# Side-chain swaps in a minibinder against a Priestia IDEAL domain-containing protein

A tyrosine on one strand of the target, the IDEAL domain-containing protein from Priestia, met two helices of the starting 91-residue minibinder. The site extended from this strand surface onto a neighboring helical region.

Target sequence: MKLFEGNLKVGDWVKGKSRDGELIYGYIKTINPSKKAALINVVKSDDEKMVGTTIGMMDEKIEKLPLQKTAHEEQILSLIDLALLTKDEAWFIELTAELKRLQDKKQG

Starting binder: NVLLNYIKDLHKNIKSLAKEMKSSGGKFDEEKMSTIESYFNNQVFIAQELMSQYRSITDPKEKKEALKILKKARKYIRSSRSILKALKSAQ

Structure prediction before any mutation:
Amino acid sequence: MKLFEGNLKVGDWVKGKSRDGELIYGYIKTINPSKKAALINVVKSDDEKMVGTTIGMMDEKIEKLPLQKTAHEEQILSLIDLALLTKDEAWFIELTAELKRLQDKKQG
Amino acid sequence: NVLLNYIKDLHKNIKSLAKEMKSSGGKFDEEKMSTIESYFNNQVFIAQELMSQYRSITDPKEKKEALKILKKARKYIRSSRSILKALKSAQ
């Protein structure tokens, strides 16, 4: 009996290991349910050559990463436009006090 | 830059999915919406990786080039954010 499709879906942020044992982090580009495998776009790795590649991995070897609790309002207005394009000032005063506590909890 | 290309490709995919949702007569498609949000979150995660690389650069000329990459990433992410906001308002 083949393994059931995992809890993985396209776009999930994941980690895994390359065939050479190098740690990789990235997101799922495509899923092949019949092969119980996914293609991963590698964003970060112990091997810099892996960054930017697309690798295949069996879903059982892929670990889904929990989403960071980046507050939603459009990922705090895209990390307040990269802390006002990187003059940073204490990461633009902690992303404008976490976009004023998610705009005062969306007005209650 | 390969990370910028990911951000660009994610932007393209967000646009495509948004168009598909519009073609369905505006019918809410929770799966497509969830995917768009995941793609947008990934753009932001990748931009944070670009920020990490930027912060580690000491050479002024290299840092200027990295800043240009961040500017392009910001542009794509702003466009994606605008699309996401519009879709949320329509729901």

All structures and outcomes were computed rather than measured, so every statement about binding is a prediction. Each design was made from, and compared with, the best so far, called the working design.

## Asn42→Ala + Phe45→Met

Asn42→Ala + Phe45→Met ranked far higher than the start and became the working design. Ala42 still touched target Tyr27 but gave up asparagine's contact with Trp13 and hydrogen bond to the Gly11 backbone. Met45 kept target Trp13 and released Leu67. Less bulk may have let helix 2 settle against the aromatic rings, though neither swap was tested alone.

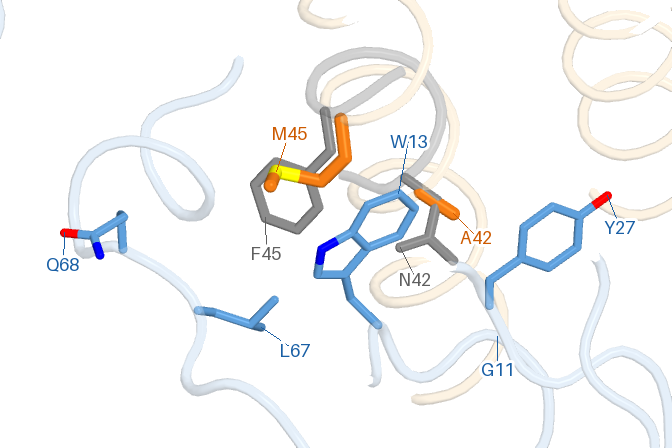
Asn42→Ala + Phe45→Met near target Trp13 and Tyr27, with old side chains gray, new ones orange and target residues blue. Dashes in these pictures mark polar contacts in a single prediction; the description keeps to bonds found in a majority of the models.

## Tyr39→Met + Glu49→Asp

Tyr39→Met + Glu49→Asp was expected to hurt. Met39 retained target Val10 but lost Gly11, while Asp49 retained target Val43 but lost Lys44. Aspartate preserves the charge but may have lacked the reach.

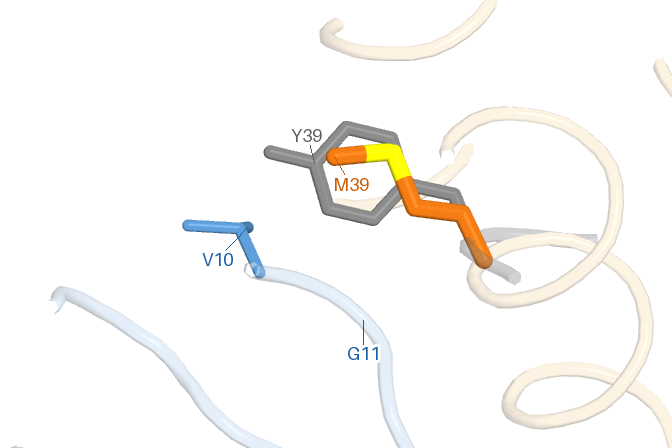
Tyr39→Met beside target Val10 and Gly11.

## Tyr6→Leu + Met45→Arg

With Tyr6→Leu + Met45→Arg, the binder scored below the working design. Tyr6 had lain against target Tyr27, Asn41, Val43 and Gly52 and hydrogen-bonded to the backbone of Val42, Gly52 and Thr53. Leucine, lacking ring and hydroxyl, touched only target Asn41. Arg45 stayed on target Trp13 and bonded to the Pro66 backbone, apparently too little compensation.

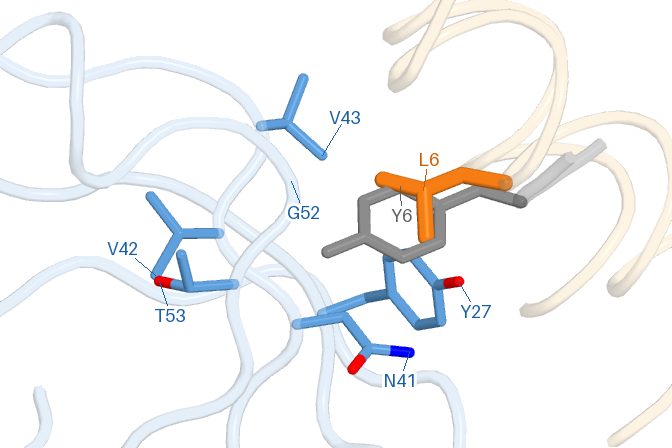
Tyr6→Leu among target Tyr27, Asn41 and Gly52.

## Leu10→Tyr + Tyr54→Phe + Leu67→Phe

Leu10→Tyr + Tyr54→Phe + Leu67→Phe ranked far worse. Tyr10 reached target Gly11 as well as Tyr27, while binder Ser38 lost its hold on target Gly11 and Lys9, suggesting crowding. Phe54 moved from target Thr86 to Leu85, which binder position 67 no longer touched.

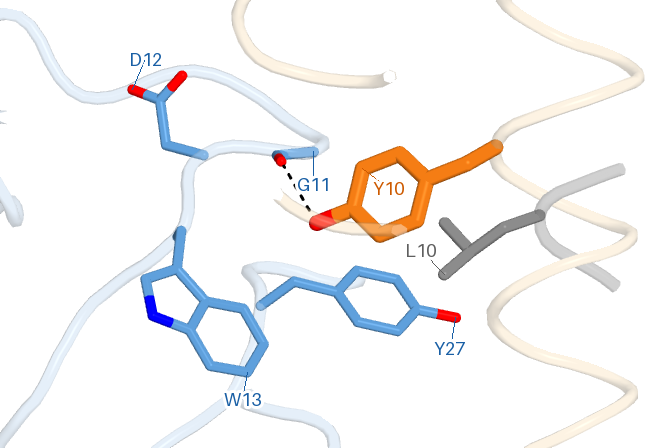
Leu10→Tyr near target Gly11 and Tyr27.

## Ala42→Met + Arg74→His

Ala42→Met + Arg74→His was predicted to be strongly deleterious. Met42 added target Trp13, and His74 traded target Asp81 and Leu85 for Trp91. Binder Met51 and Tyr54 both left target Thr86. A long side chain at 42 may have disturbed the seating of helix 2, although histidine could share responsibility.

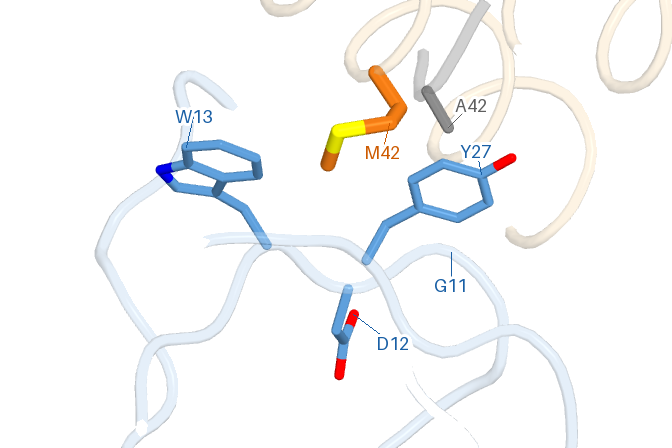
Ala42→Met beside target Trp13 and Tyr27.

## Val2→Asn + Tyr6→Trp + Glu49→Asp

Val2→Asn + Tyr6→Trp + Glu49→Asp scored far below the working design. Trp6 covered much of the same surface as tyrosine but made none of its backbone hydrogen bonds. Asn2 bonded to the target Gly52 backbone, and Asp49 kept its neighbors this time. A larger ring seemed a poor substitute for a well-placed hydroxyl.

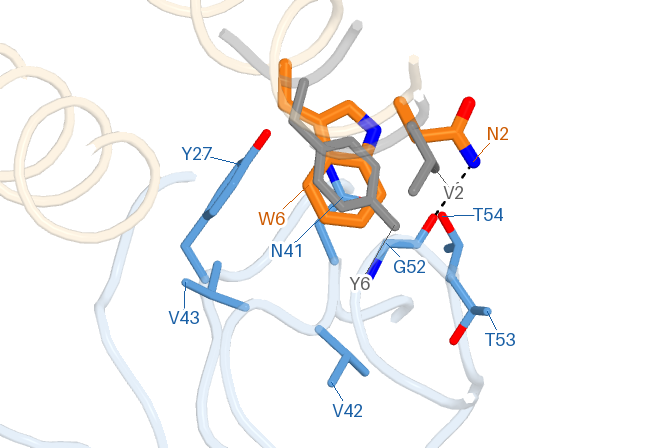
Tyr6→Trp + Val2→Asn near target Tyr27, Gly52 and Thr53.

## Tyr6→Gln + Val44→Phe + Tyr54→Lys

Tyr6→Gln + Val44→Phe + Tyr54→Lys was predicted to be neutral and was not kept. In a shifted pose, Gln6 retained target Tyr27 and the bond to the Val42 backbone. Phe44 reached target Gln75 and Ser78, where valine had no stable partner, while Lys54 left target Thr86 and only grazed Leu85. Gains may have offset losses.

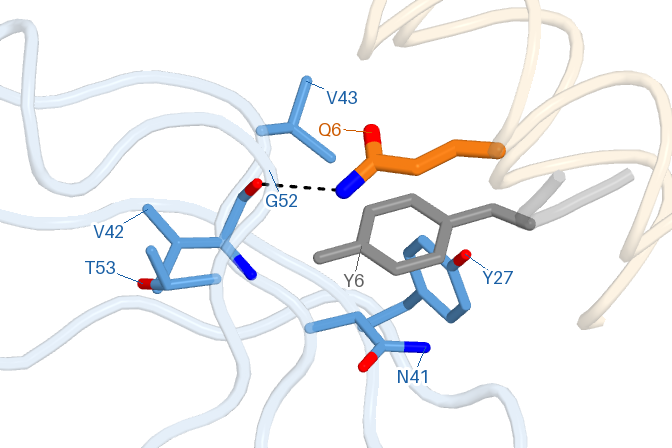
Tyr6→Gln beside target Tyr27 and Val42.

## Ala42→Thr + Arg74→Ile

Ala42→Thr + Arg74→Ile ranked about level with the working design, which stayed in place. Thr42 restored contact with target Trp13 and the Gly11 backbone bond, and its compactness may explain why it was tolerated. Ile74 met the same target residues as arginine, Asp81, Leu82 and Leu85, suggesting that the charge mattered little in this pose.

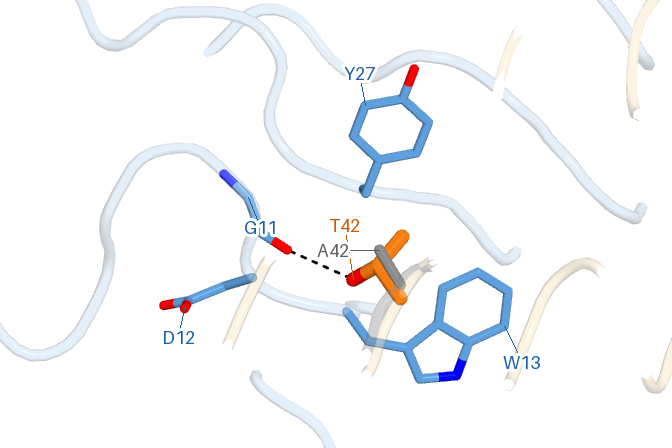
Ala42→Thr near target Gly11, Trp13 and Tyr27.

## Ala42→Lys + Arg55→Ile

The pair Ala42→Lys + Arg55→Ile ranked lower. Lys42 lost target Tyr27 and found no lasting replacement, while position 55 went from brushing target Trp91 to resting on Leu85. The binder shifted and shed contacts with target Lys9, Val10 and Gly11. A long, charged side chain probably fitted poorly where alanine had sat.

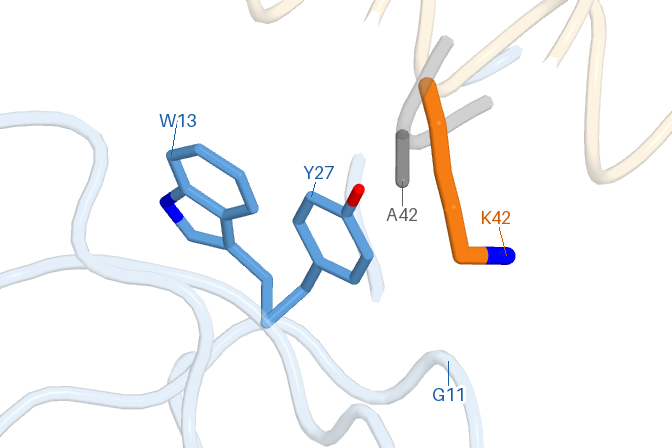
Ala42→Lys with target Gly11, Trp13 and Tyr27.

## Met45→Arg + Ile46→Met

Met45→Arg + Ile46→Met was expected to hurt considerably. Arg45 remained on target Trp13, and Met46 added that residue to Tyr27 and Val43. The contacts did not explain the drop, though burying a charge or losing isoleucine's branched shape could be costly.

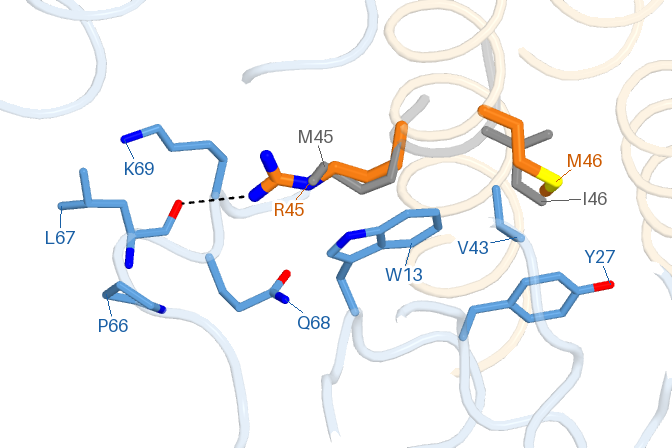
Met45→Arg + Ile46→Met near target Trp13, Tyr27 and Val43.

## Leu3→Ile + Ile46→Leu

Leu3→Ile + Ile46→Leu ranked far lower. Ile3 lost target Val51 and scarcely reached Val43, and binder Tyr6 lost its bond to target Thr53. Leu46, like methionine, added target Trp13. Because both swaps exchanged isomers, shape probably mattered here beyond hydrophobicity.

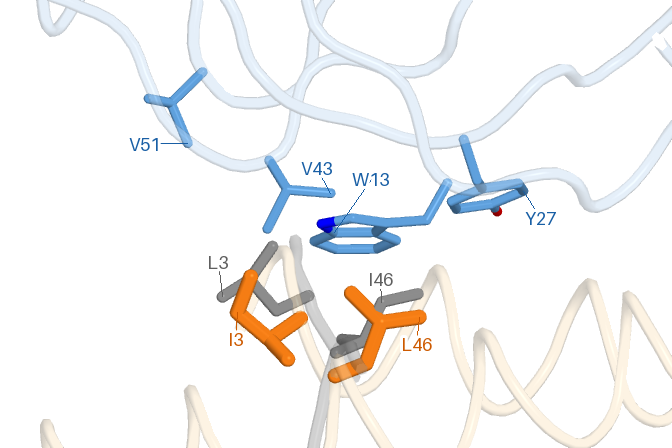
Ile46→Leu + Leu3→Ile near target Trp13, Val43 and Val51.

## Leu67→Lys + Arg81→Leu

Leu67→Lys + Arg81→Leu scored about the same and was set aside. On helix 3, Lys67 still lay against target Leu85, presumably through its aliphatic stem. Leu81 touched target Gln75 in place of arginine's Glu74 contact and Ser78 hydrogen bond, which therefore appeared dispensable.

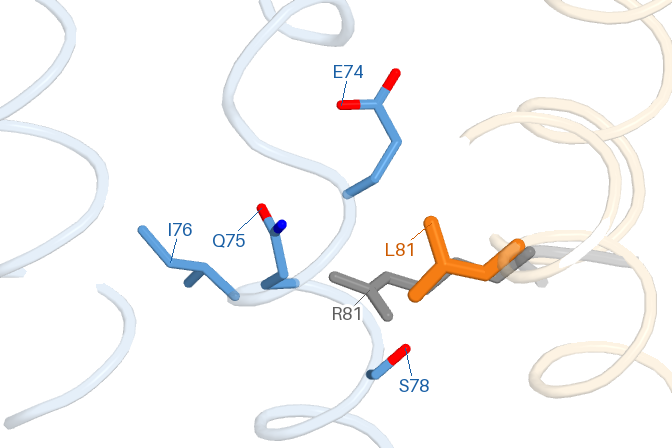
Arg81→Leu beside target Glu74, Gln75 and Ser78.

## Val44→Ile + Arg74→Val

Val44→Ile + Arg74→Val was expected to make little difference, leaving the working design unchanged. Ile44 gained target Gln75, Ser78 and Leu79, while the short Val74 kept target Asp81 and Leu82 but lost Leu85. The added packing either counted for little or was offset.

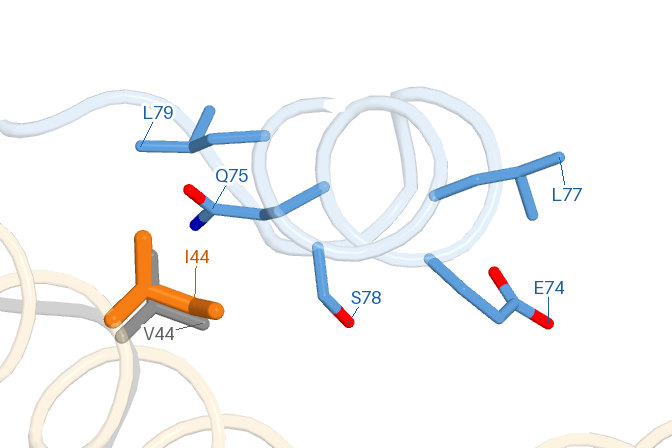
Val44→Ile near target Gln75, Ser78 and Leu79.

## Arg55→Phe + Lys88→Arg

Arg55→Phe + Lys88→Arg was predicted to be beneficial, and both swaps were carried forward. Whereas Arg55 had skimmed target Trp91, Phe55 settled on Leu85, a natural hydrophobic pairing. Arg88 lightly touched target His72, where lysine had made no consistent contact. The pose also shifted, bringing binder Gln48 into a hydrogen bond with target Ser78, so the gain may reflect wider repositioning.

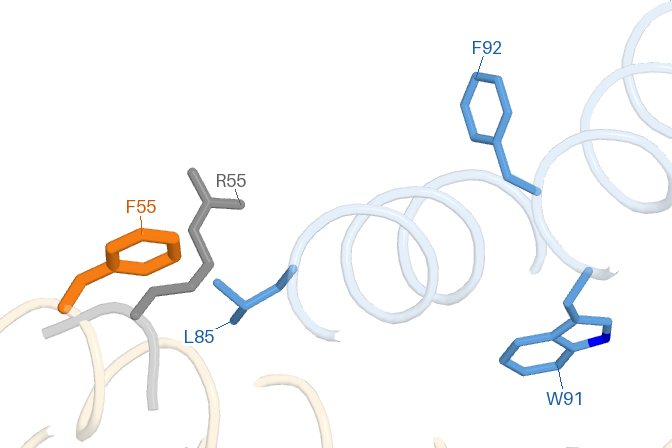
Arg55→Phe with target Leu85 and Trp91.

## Leu10→Ile + Arg81→Leu + Lys85→Leu

Leu10→Ile + Arg81→Leu + Lys85→Leu scored above the new working design and replaced it. Ile10 stayed on target Tyr27. Binder positions 81 and 85 gave up salt bridges to target Glu94, and their leucines met target Ile76 and Glu98, respectively. Nonpolar packing may have outweighed the charge pairs. Arg81→Leu had earlier appeared in a neutral design, so any benefit from it probably depended on the pose or the accompanying swaps.

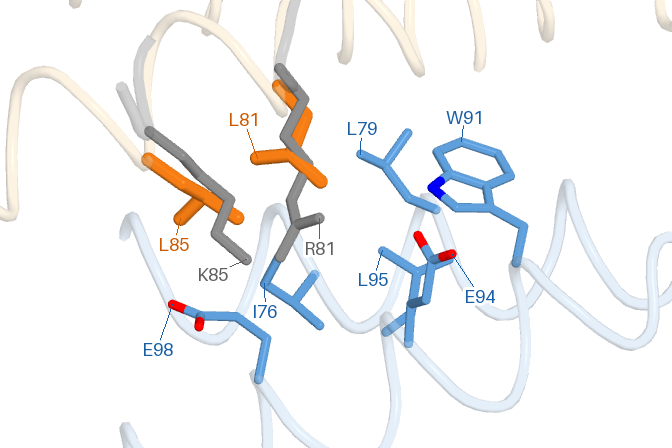
Arg81→Leu + Lys85→Leu near target Ile76, Glu94 and Glu98.

## Met51→Asp + Tyr54→Phe + Arg88→Ile

The design carrying Met51→Asp + Tyr54→Phe + Arg88→Ile ranked worse. Met51 had covered target Asp81, Leu82 and Leu85, but aspartate only grazed the last, plausibly a poor match for leucines beside another acid. Ile88 lost arginine's hydrogen bonds to target His72 and Gln75, while Phe54 remained on target Leu85.

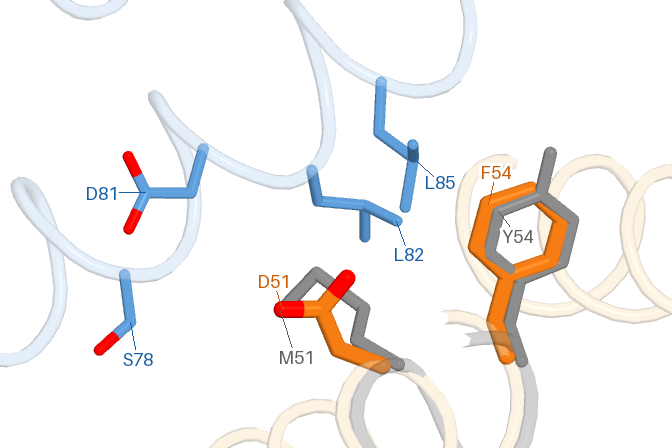
Met51→Asp + Tyr54→Phe beside target Asp81, Leu82 and Leu85.

## Ile10→Leu + Ser34→Asp + Ser38→His

Ile10→Leu + Ser34→Asp + Ser38→His ranked on a par with the working design and was not adopted. Leu10 kept target Tyr27, and Asp34 turned a hydrogen bond with target Lys9 into a salt bridge. His38 abandoned serine's bonds to target Lys9 and Asp12 for contact with Leu67, possibly canceling any gain.

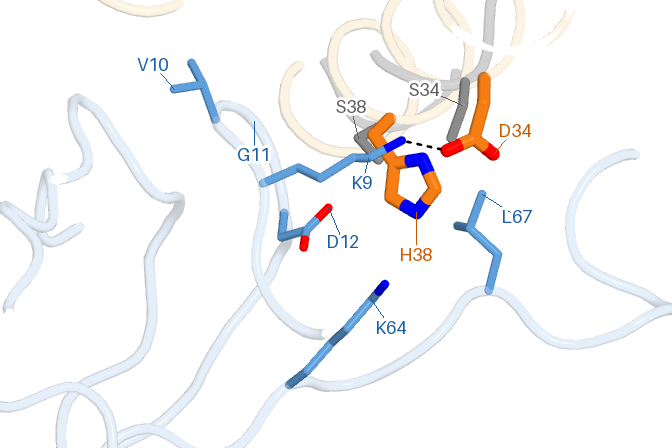
Ser38→His + Ser34→Asp near target Lys9, Asp12 and Leu67.

## Final design and target preferences

The best design carried Leu10→Ile + Asn42→Ala + Phe45→Met + Arg55→Phe + Arg81→Leu + Lys85→Leu + Lys88→Arg. It ranked far above the start, with a confidently predicted interface.

Final binder: NVLLNYIKDIHKNIKSLAKEMKSSGGKFDEEKMSTIESYFNAQVMIAQELMSQYFSITDPKEKKEALKILKKARKYIRSSLSILLALRSAQ

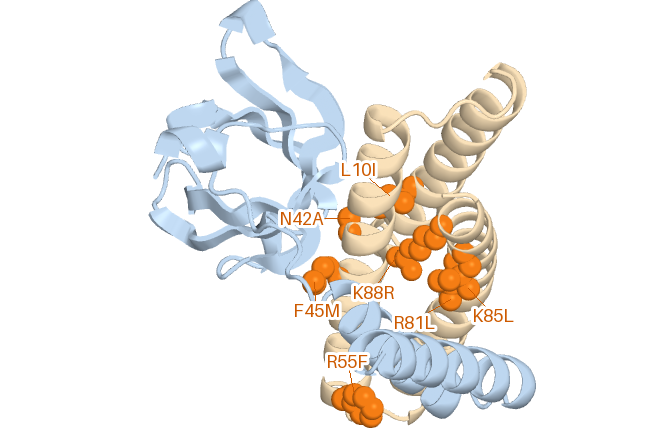
The final complex, with the target pale blue, the binder pale orange and side chains that differ from the start as orange spheres.

Because swaps always came in groups, preferences at single positions remain inferences. On the target strands around Trp13, Tyr27 and Val43, the predictions favored a close fit from the binder: Leu3, a Tyr6 that both packs and bonds to backbone, leucine or isoleucine at 10, compact alanine or threonine at 42, Met45, Ile46 and Glu49.

On the target's helical region, they favored hydrophobic binder residues at 51 and 55 against target Leu85, leucines at binder positions 81 and 85, and an Arg88 able to bond to target His72 and Gln75. Binder positions 44 and 74 appeared more permissive in the earlier pose.

The predictions argued against long side chains at binder position 42, leucine or tryptophan at 6, tyrosine at 10, arginine at 45, aspartate at 49 or 51, and even conservative replacements of Ile46. They appeared to reward matching shape and chemistry over simply adding contacts.